Researcher: This site on a ricin B lectin domain-containing protein from an unclassified Streptomyces poses a mixed chemical problem. Exposed leucines and an isoleucine lie among charged side chains, many on loops, so a binder must cover greasy surface while accommodating the charges around it.

The target sequence is: MRRILTGLALAATVLTTSGAAHGEGVVAPEAGQVVRLSTGGAPVGVLKGDRLFALLIDEEKAAEWVVVPDGDHVRFAVRGTNNVITAPNEEARTQAVVRPDATDKSLWQIRELGEDGGEGAPVTKLESGYYTIEQDGNVLGRSRVEDYSLLPKRVYSRTDNPRATWTIEVTG

The starting design, a 69-residue minibinder with three helices, is: MSDANLTDDDEALRDIAEAYDAATTEEDRSFFALMGEVLRRGEPTPEEEERIRRKAVGAVRRYIDSLAQ

Co-folded model of the target and the binder:
Amino acid sequence: MRRILTGLALAATVLTTSGAAHGEGVVAPEAGQVVRLSTGGAPVGVLKGDRLFALLIDEEKAAEWVVVPDGDHVRFAVRGTNNVITAPNEEARTQAVVRPDATDKSLWQIRELGEDGGEGAPVTKLESGYYTIEQDGNVLGRSRVEDYSLLPKRVYSRTDNPRATWTIEVTG
Amino acid sequence: MSDANLTDDDEALRDIAEAYDAATTEEDRSFFALMGEVLRRGEPTPEEEERIRRKAVGAVRRYIDSLAQ
Repeated sequence: MRRILTGLALAATVLTTSGAAHGEGVVAPEAGQVVRLSTGGAPVGVLKGDRLFALLIDEEKAAEWVVVPDGDHVRFAVRGTNNVITAPNEEARTQAVVRPDATDKSLWQIRELGEDGGEGAPVTKLESGYYTIEQDGNVLGRSRVEDYSLLPKRVYSRTDNPRATWTIEVTG
Repeated sequence: MSDANLTDDDEALRDIAEAYDAATTEEDRSFFALMGEVLRRGEPTPEEEERIRRKAVGAVRRYIDSLAQ
């Protein structure tokens, strides 16, 4: 019995496009689950045009993200746009960006937290909770800088923090 | 743009320098210069910590507003 379903796929039936489950093409984010993404207590938004930052203050400027399923992966689109979280390359400490073209570099896997520090299972149903967000074994995560400045912190598409944890809050 | 060659401290100093350069008042520039000094030393003095508590939110909010344009 195949009971394994991505919960995101069920929630995004309105967003089904021709060529569903394909990693390329146009993102159609109009009716998926809406979430806030936070790490280290700081919600994530887009500054300097297209760059992801975790906001330590001014949290109302953080983005709302639409979760767009594609098979067992998802894309995160800025609500009201086609701009999706994208890894610009595979290098460590590369800042994640948003881009309007869906590619395999905008496909992410949400995973539950693992027990005893291990890797968790892929998400089959997205609820508000704590997760990792991964691409090709690389973990999305913010800079570990502790500088007392309250400046926004960069979000890397590949962090060197193997336990980078995200709070995903479903808001719509 | 890749920052793969930056350390965490180099990243923080670059971000502080950008905020310093973007600031439009001497008060905000003085604050970001203080942040750079504190980062290079590794921690604030008690007096610097109090100044950070008073000034940081305003200075950083004005900076973030400039980035959201």

Modeller: Every structure and every effect on binding here is a computational judgement from a predicted interface, not a measurement.

Researcher: Binder A56, in helix 3, rests against target L150. Would A56V be a step backward in the predictions?

Modeller: Yes, predicted binding worsens greatly, and no reliable pose emerges. Valine branches right beside the backbone, which may suit this helical position poorly. The starting sequence remains the working design.

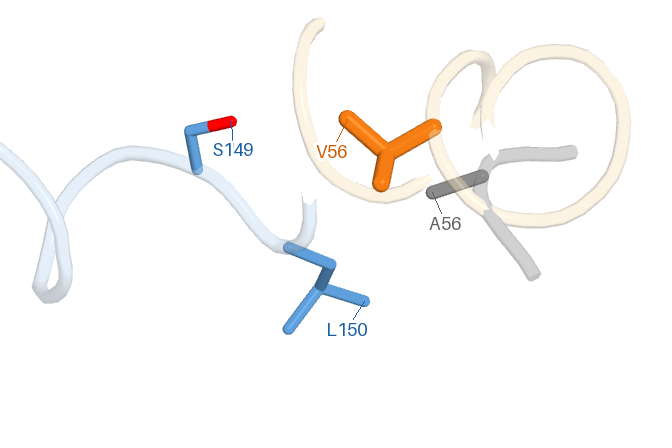
A56V near target S149 and L150, with the old side chain gray, the new one orange and target residues blue. In every panel, a dashed line is a polar contact in that particular model; the text follows the consensus of the predictions, so the two can differ.

Researcher: Binder L39, in helix 2, touches target D147. Give a verdict on L39F together with A56Q: tighter, looser or the same?

Modeller: Tighter, as modelled, and both are carried forward. F39 still touches D147, while Q56 lies against target S149 and L150 and hydrogen bonds to the L150 backbone. Its longer reach may help, but neither substitution can be credited separately.

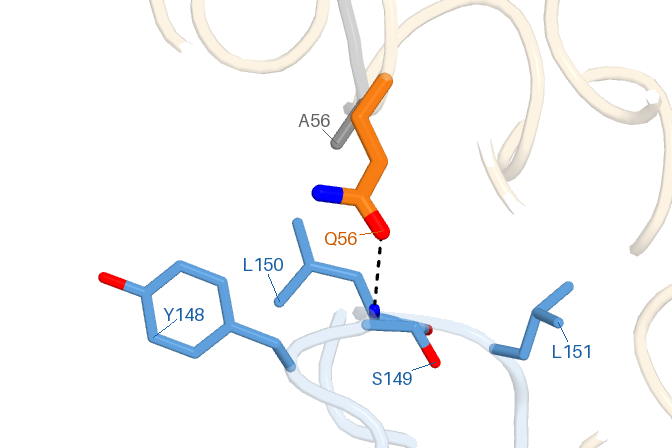
A56Q with target Y148, S149, L150 and L151.

Researcher: Binder L6, in the N-terminal loop, makes a backbone hydrogen bond to target R93. In the model, does L6R tighten or loosen the complex?

Modeller: Neither; predicted binding is about the same, so L6 stays. R6 has no lasting target contact, and binder E11 loses its hydrogen bond to target S143. Binder I16 regains contact with target L151, perhaps compensating.

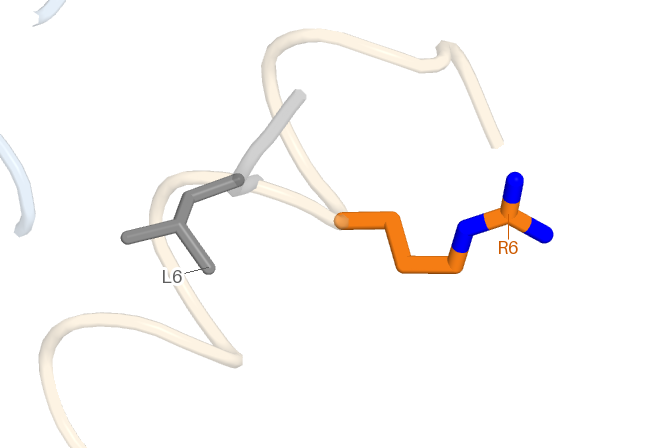
L6R, with the old binder laid onto the new pose and no target residue close enough to draw.

Researcher: Binder M1, at the tip of that loop, has no consistent target contact. Say whether M1V raises predicted binding.

Modeller: It does, and V1 joins the working design. It only grazes target R93 and T94, and binder D8 loses its salt bridge to R93, so the contacts do not explain the gain.

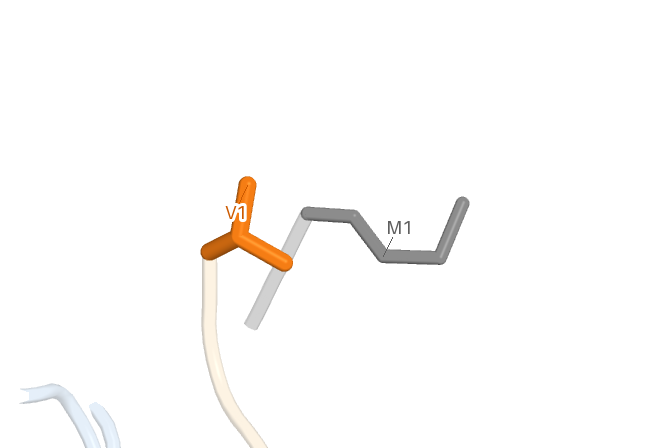
M1V, with no target residue close enough to draw.

Researcher: Binder F32, in helix 2, just brushes target L151. Describe the change in predicted affinity from F32W.

Modeller: Predicted affinity falls, so F32 stays. W32 does settle against L151, but binder S2 and D3 lose contacts with the target loop from E91 to R93. The larger ring may gain local packing at the cost of the fit elsewhere.

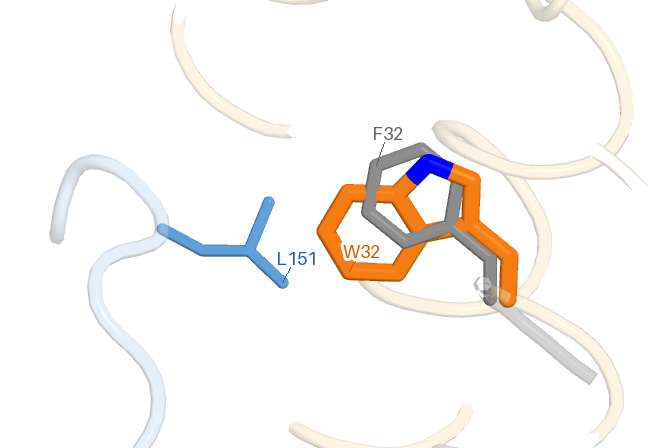
F32W beside target L151.

Researcher: Binder T25, in the loop after helix 1, makes no regular contact with the target. Might T25S be expected to bind more poorly?

Modeller: No; binding should be similar, and the working design is unchanged. S25 also stays clear of the target, so the missing methyl probably matters little.

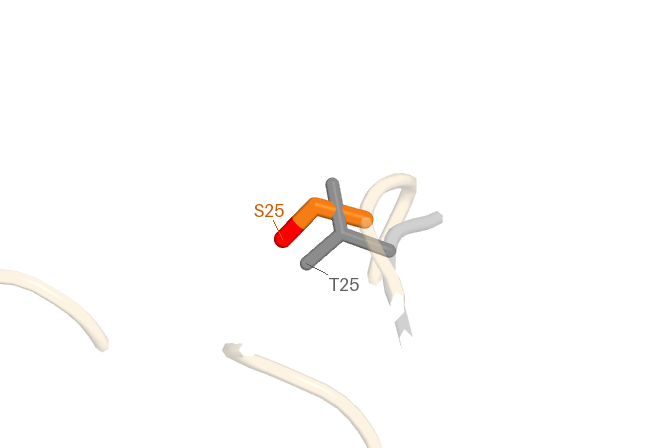
T25S, with no target residue near enough to show.

Researcher: Binder I64, in helix 3, nestles against target L47, I57 and P152. Would I64A set this binder back?

Modeller: Yes, predicted binding worsens sharply, with no dependable pose. Alanine is probably too short to fill the space among those nonpolar side chains. I64 stays.

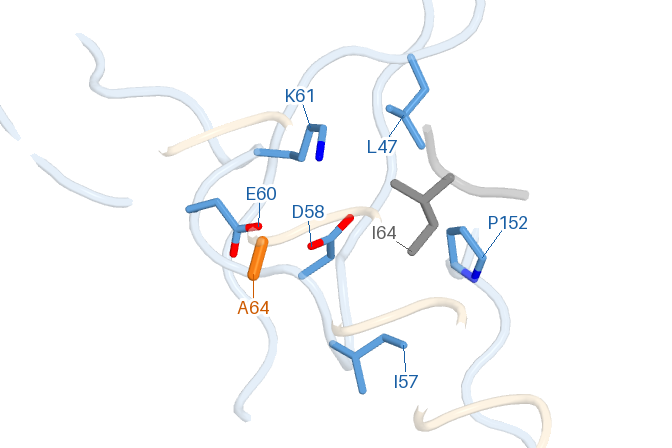
I64A laid onto the earlier design's pose, with target L47, I57, D58, E60, K61 and P152.

Researcher: Binder A12, in helix 1, touches target D147. Q56 packs against target L150 and bonds to its backbone, while S66, in helix 3, has no stable contact. What is the verdict on A12V, Q56L and S66I together?

Modeller: Much looser in the prediction, and none is kept. There is no trustworthy pose to inspect, and this variant alone cannot show which substitution is responsible.

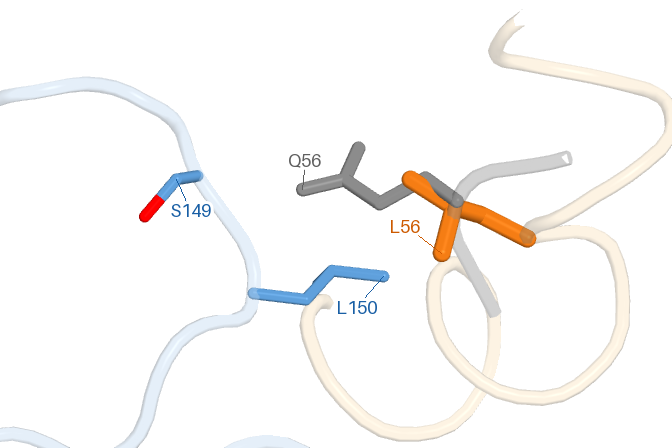
Q56L laid onto the earlier design's pose, with target S149 and L150.

Researcher: Take A12V, again beside target D147, with P44A, in a binder loop that currently makes no steady target contact. Does the modelled complex tighten or loosen?

Modeller: Neither; it is essentially unchanged, and the pair is not adopted. V12 touches D147 as alanine did, and A44 stays off the target. Valine thus seems tolerable at position 12.

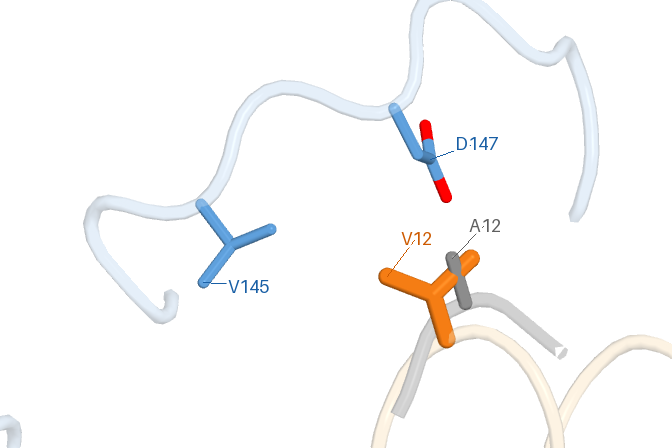
A12V with target V145 and D147.

Researcher: Binder S2 touches target E91 and hydrogen bonds to the A92 backbone. L6 bonds through its backbone to target R93, and I64 meets target L47, I57 and P152. Say whether S2D, L6Q and I64W together raise predicted binding.

Modeller: They don't; they lower it greatly, and all are dropped. The pose shifts, D2 and Q6 disengage, and binder D3 loses its hold on R93. W64 contacts target L47, L55, K61 and P152, but no longer I57. The ring may be too bulky, or D2 may be repelled by E91; the effects cannot be separated.

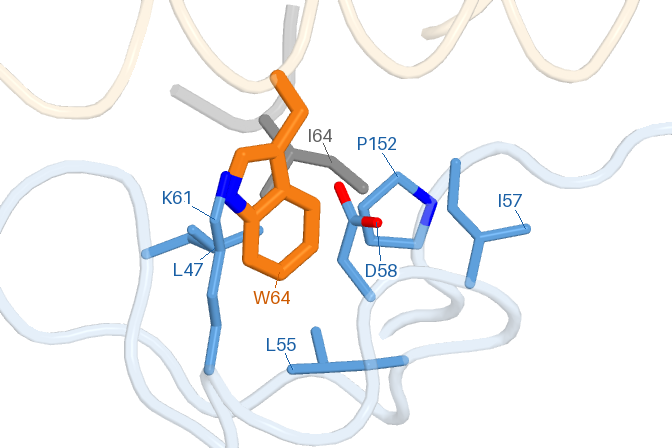
I64W with target L47, L55, I57, D58, K61 and P152.

Researcher: In helix 1, binder E11 forms a salt bridge with target R93, hydrogen bonds to S143 and Y156, and touches V145. Binder E18 forms salt bridges with target K48 and R154. How does predicted affinity respond to E11Y with E18Q?

Modeller: It falls steeply, so both glutamates stay. Y11 lies against R93 and R154 without the old polar bonds, and Q18 has just a hydrogen bond to K48. Removing negative charge opposite this basic surface is the likely cause, though each substitution's share is unknown.

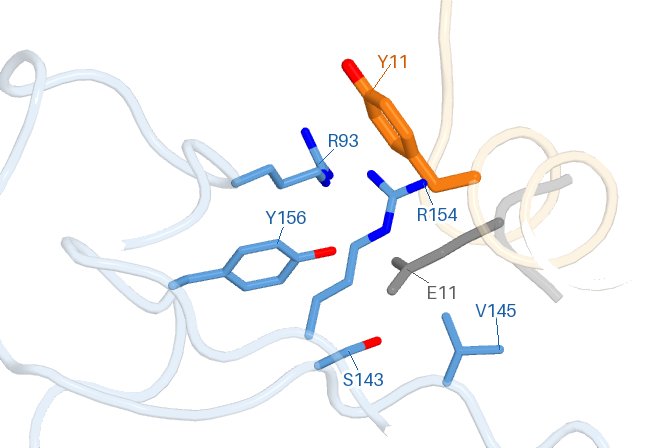
E11Y with target R93, S143, V145, R154 and Y156.

Researcher: Binder A4, in the N-terminal loop, skims target A92 and R93, and I64 sits against target L47, I57 and P152. Might A4F with I64E be expected to bind more poorly?

Modeller: Yes, far poorer binding is expected, and no convincing pose appears. Burying a carboxylate in that nonpolar patch, near target D58, is plausibly costly, although F4 could contribute. Neither is kept.

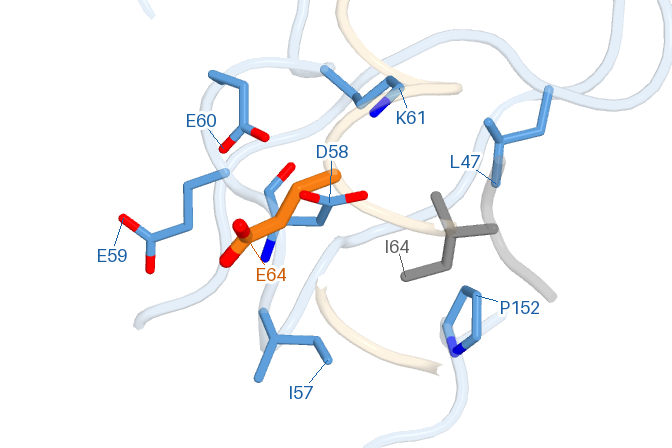
I64E laid onto the earlier design's pose, with target L47, I57, D58, E59, E60, K61 and P152.

Researcher: Binder Q56 contacts target L150 and its backbone. L67, late in helix 3, touches target L47 and K48, with a backbone-to-backbone hydrogen bond to K48. Would Q56E with L67A be a step backward?

Modeller: No, more like standing still in the prediction, so the working design stands. E56 keeps the hydrogen bond to L150 and touches S149 as well. A67 loses the packing against K48 but retains L47 and the backbone bond, which may be why the smaller side chain suffices.

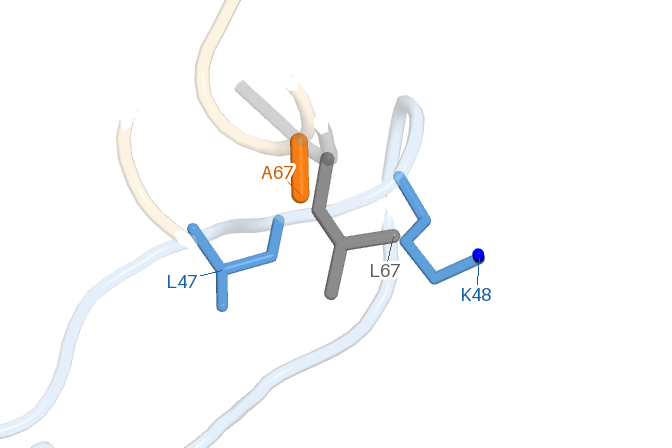
L67A with target L47 and K48.

Researcher: Now take Q56L alone, replacing the amide that bonds to the backbone of target L150. Tighter, looser or the same?

Modeller: About the same, as computed, and Q56 stays. L56 packs against target S149 and L150 without the hydrogen bond. That bond therefore looks dispensable, perhaps because nonpolar contact replaces it.

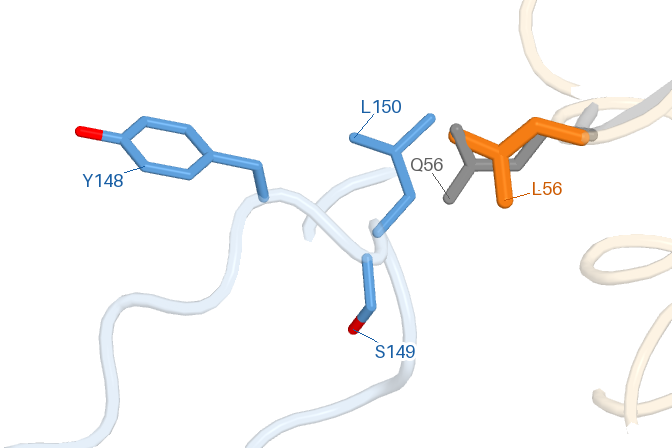
Q56L with target Y148, S149 and L150.

Researcher: Binder E18 pairs with the positive charges of target K48 and R154. In the model, does E18I tighten or loosen the complex?

Modeller: It loosens the modelled complex, so E18 stays. I18 hardly reaches either residue, and binder D3 loses contacts with target R93 and Y156. As a lone substitution, it supports the inference that this position benefits from a negative charge.

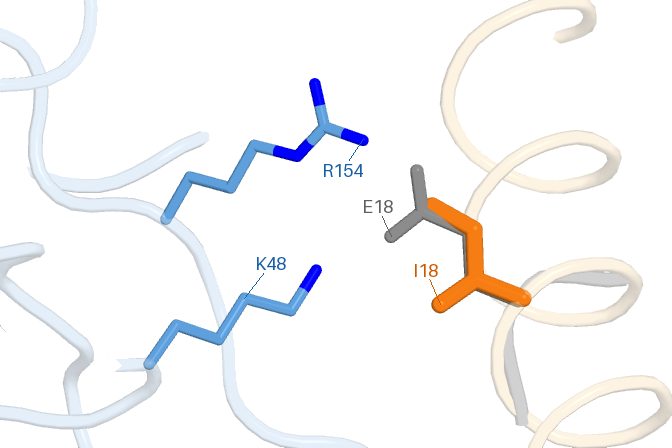
E18I with target K48 and R154.

Researcher: Binder A12 touches target D147, T25 lies off the interface, and Q56 bonds to target L150. Say whether combining A12V, T25S and Q56L raises predicted binding.

Modeller: It does, and all three are carried forward. V12 touches D147, S25 remains uninvolved, and L56 lies against target S149 and L150. Binder D3 gains a salt bridge to target R154 as binder D15 loses its own, and F39 leaves D147.

T25S and Q56L were each neutral alone, as was A12V with P44A, so the gain seems to belong to the combination, and the contacts offer no clear explanation. The result also casts suspicion on S66I in the earlier variant containing A12V and Q56L.

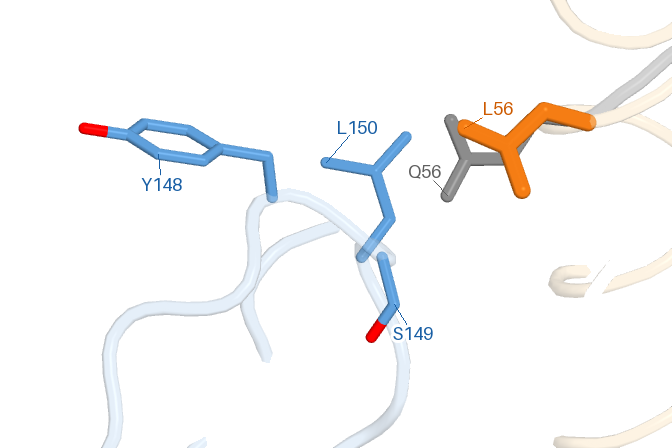
Q56L within the combined variant, with target Y148, S149 and L150.

Researcher: Which design comes out best overall?

Modeller: That last variant, which carries M1V, A12V, T25S, L39F and A56L relative to the start. Its predicted binding is far better than the starting design's, and its interface is modelled with confidence.

Its sequence is: VSDANLTDDDEVLRDIAEAYDAATSEEDRSFFALMGEVFRRGEPTPEEEERIRRKLVGAVRRYIDSLAQ

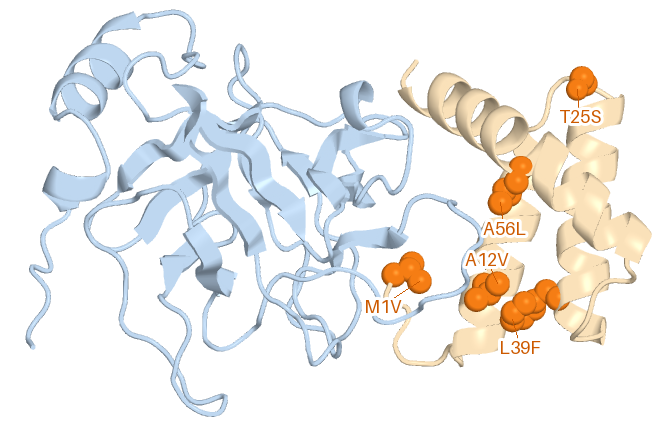
The whole final complex, with the target pale blue, the binder pale orange and side chains that differ from the start as orange spheres.

Researcher: What does this target want from a binder?

Modeller: The predictions favor a nonpolar face on helix 3, with binder V60, Y63 and I64 covering target I57, L150, L151 and P152, and salt bridges from R61 and D65 to target D58 and K61 alongside. Position 64 appears to need a medium-sized hydrophobic side chain, since every variant replacing isoleucine fares far worse, though only alanine is tested alone. Position 56 accepts glutamine, leucine or glutamate against target L150, all unbranched next to the backbone.

On the polar side, the predictions favor acidic side chains at binder positions 11 and 18, facing target R93, K48 and R154. They also favor an N-terminal loop lying along target A92 and R93, with binder D3 reaching R154 and Y156, although some neutral variants lose part of that contact.

They argue against valine at 56, tryptophan at 32, shrinking 64 and stripping the charge from 18. More tentatively, avoid a bulky or charged residue at 64, tyrosine at 11 and isoleucine at 66.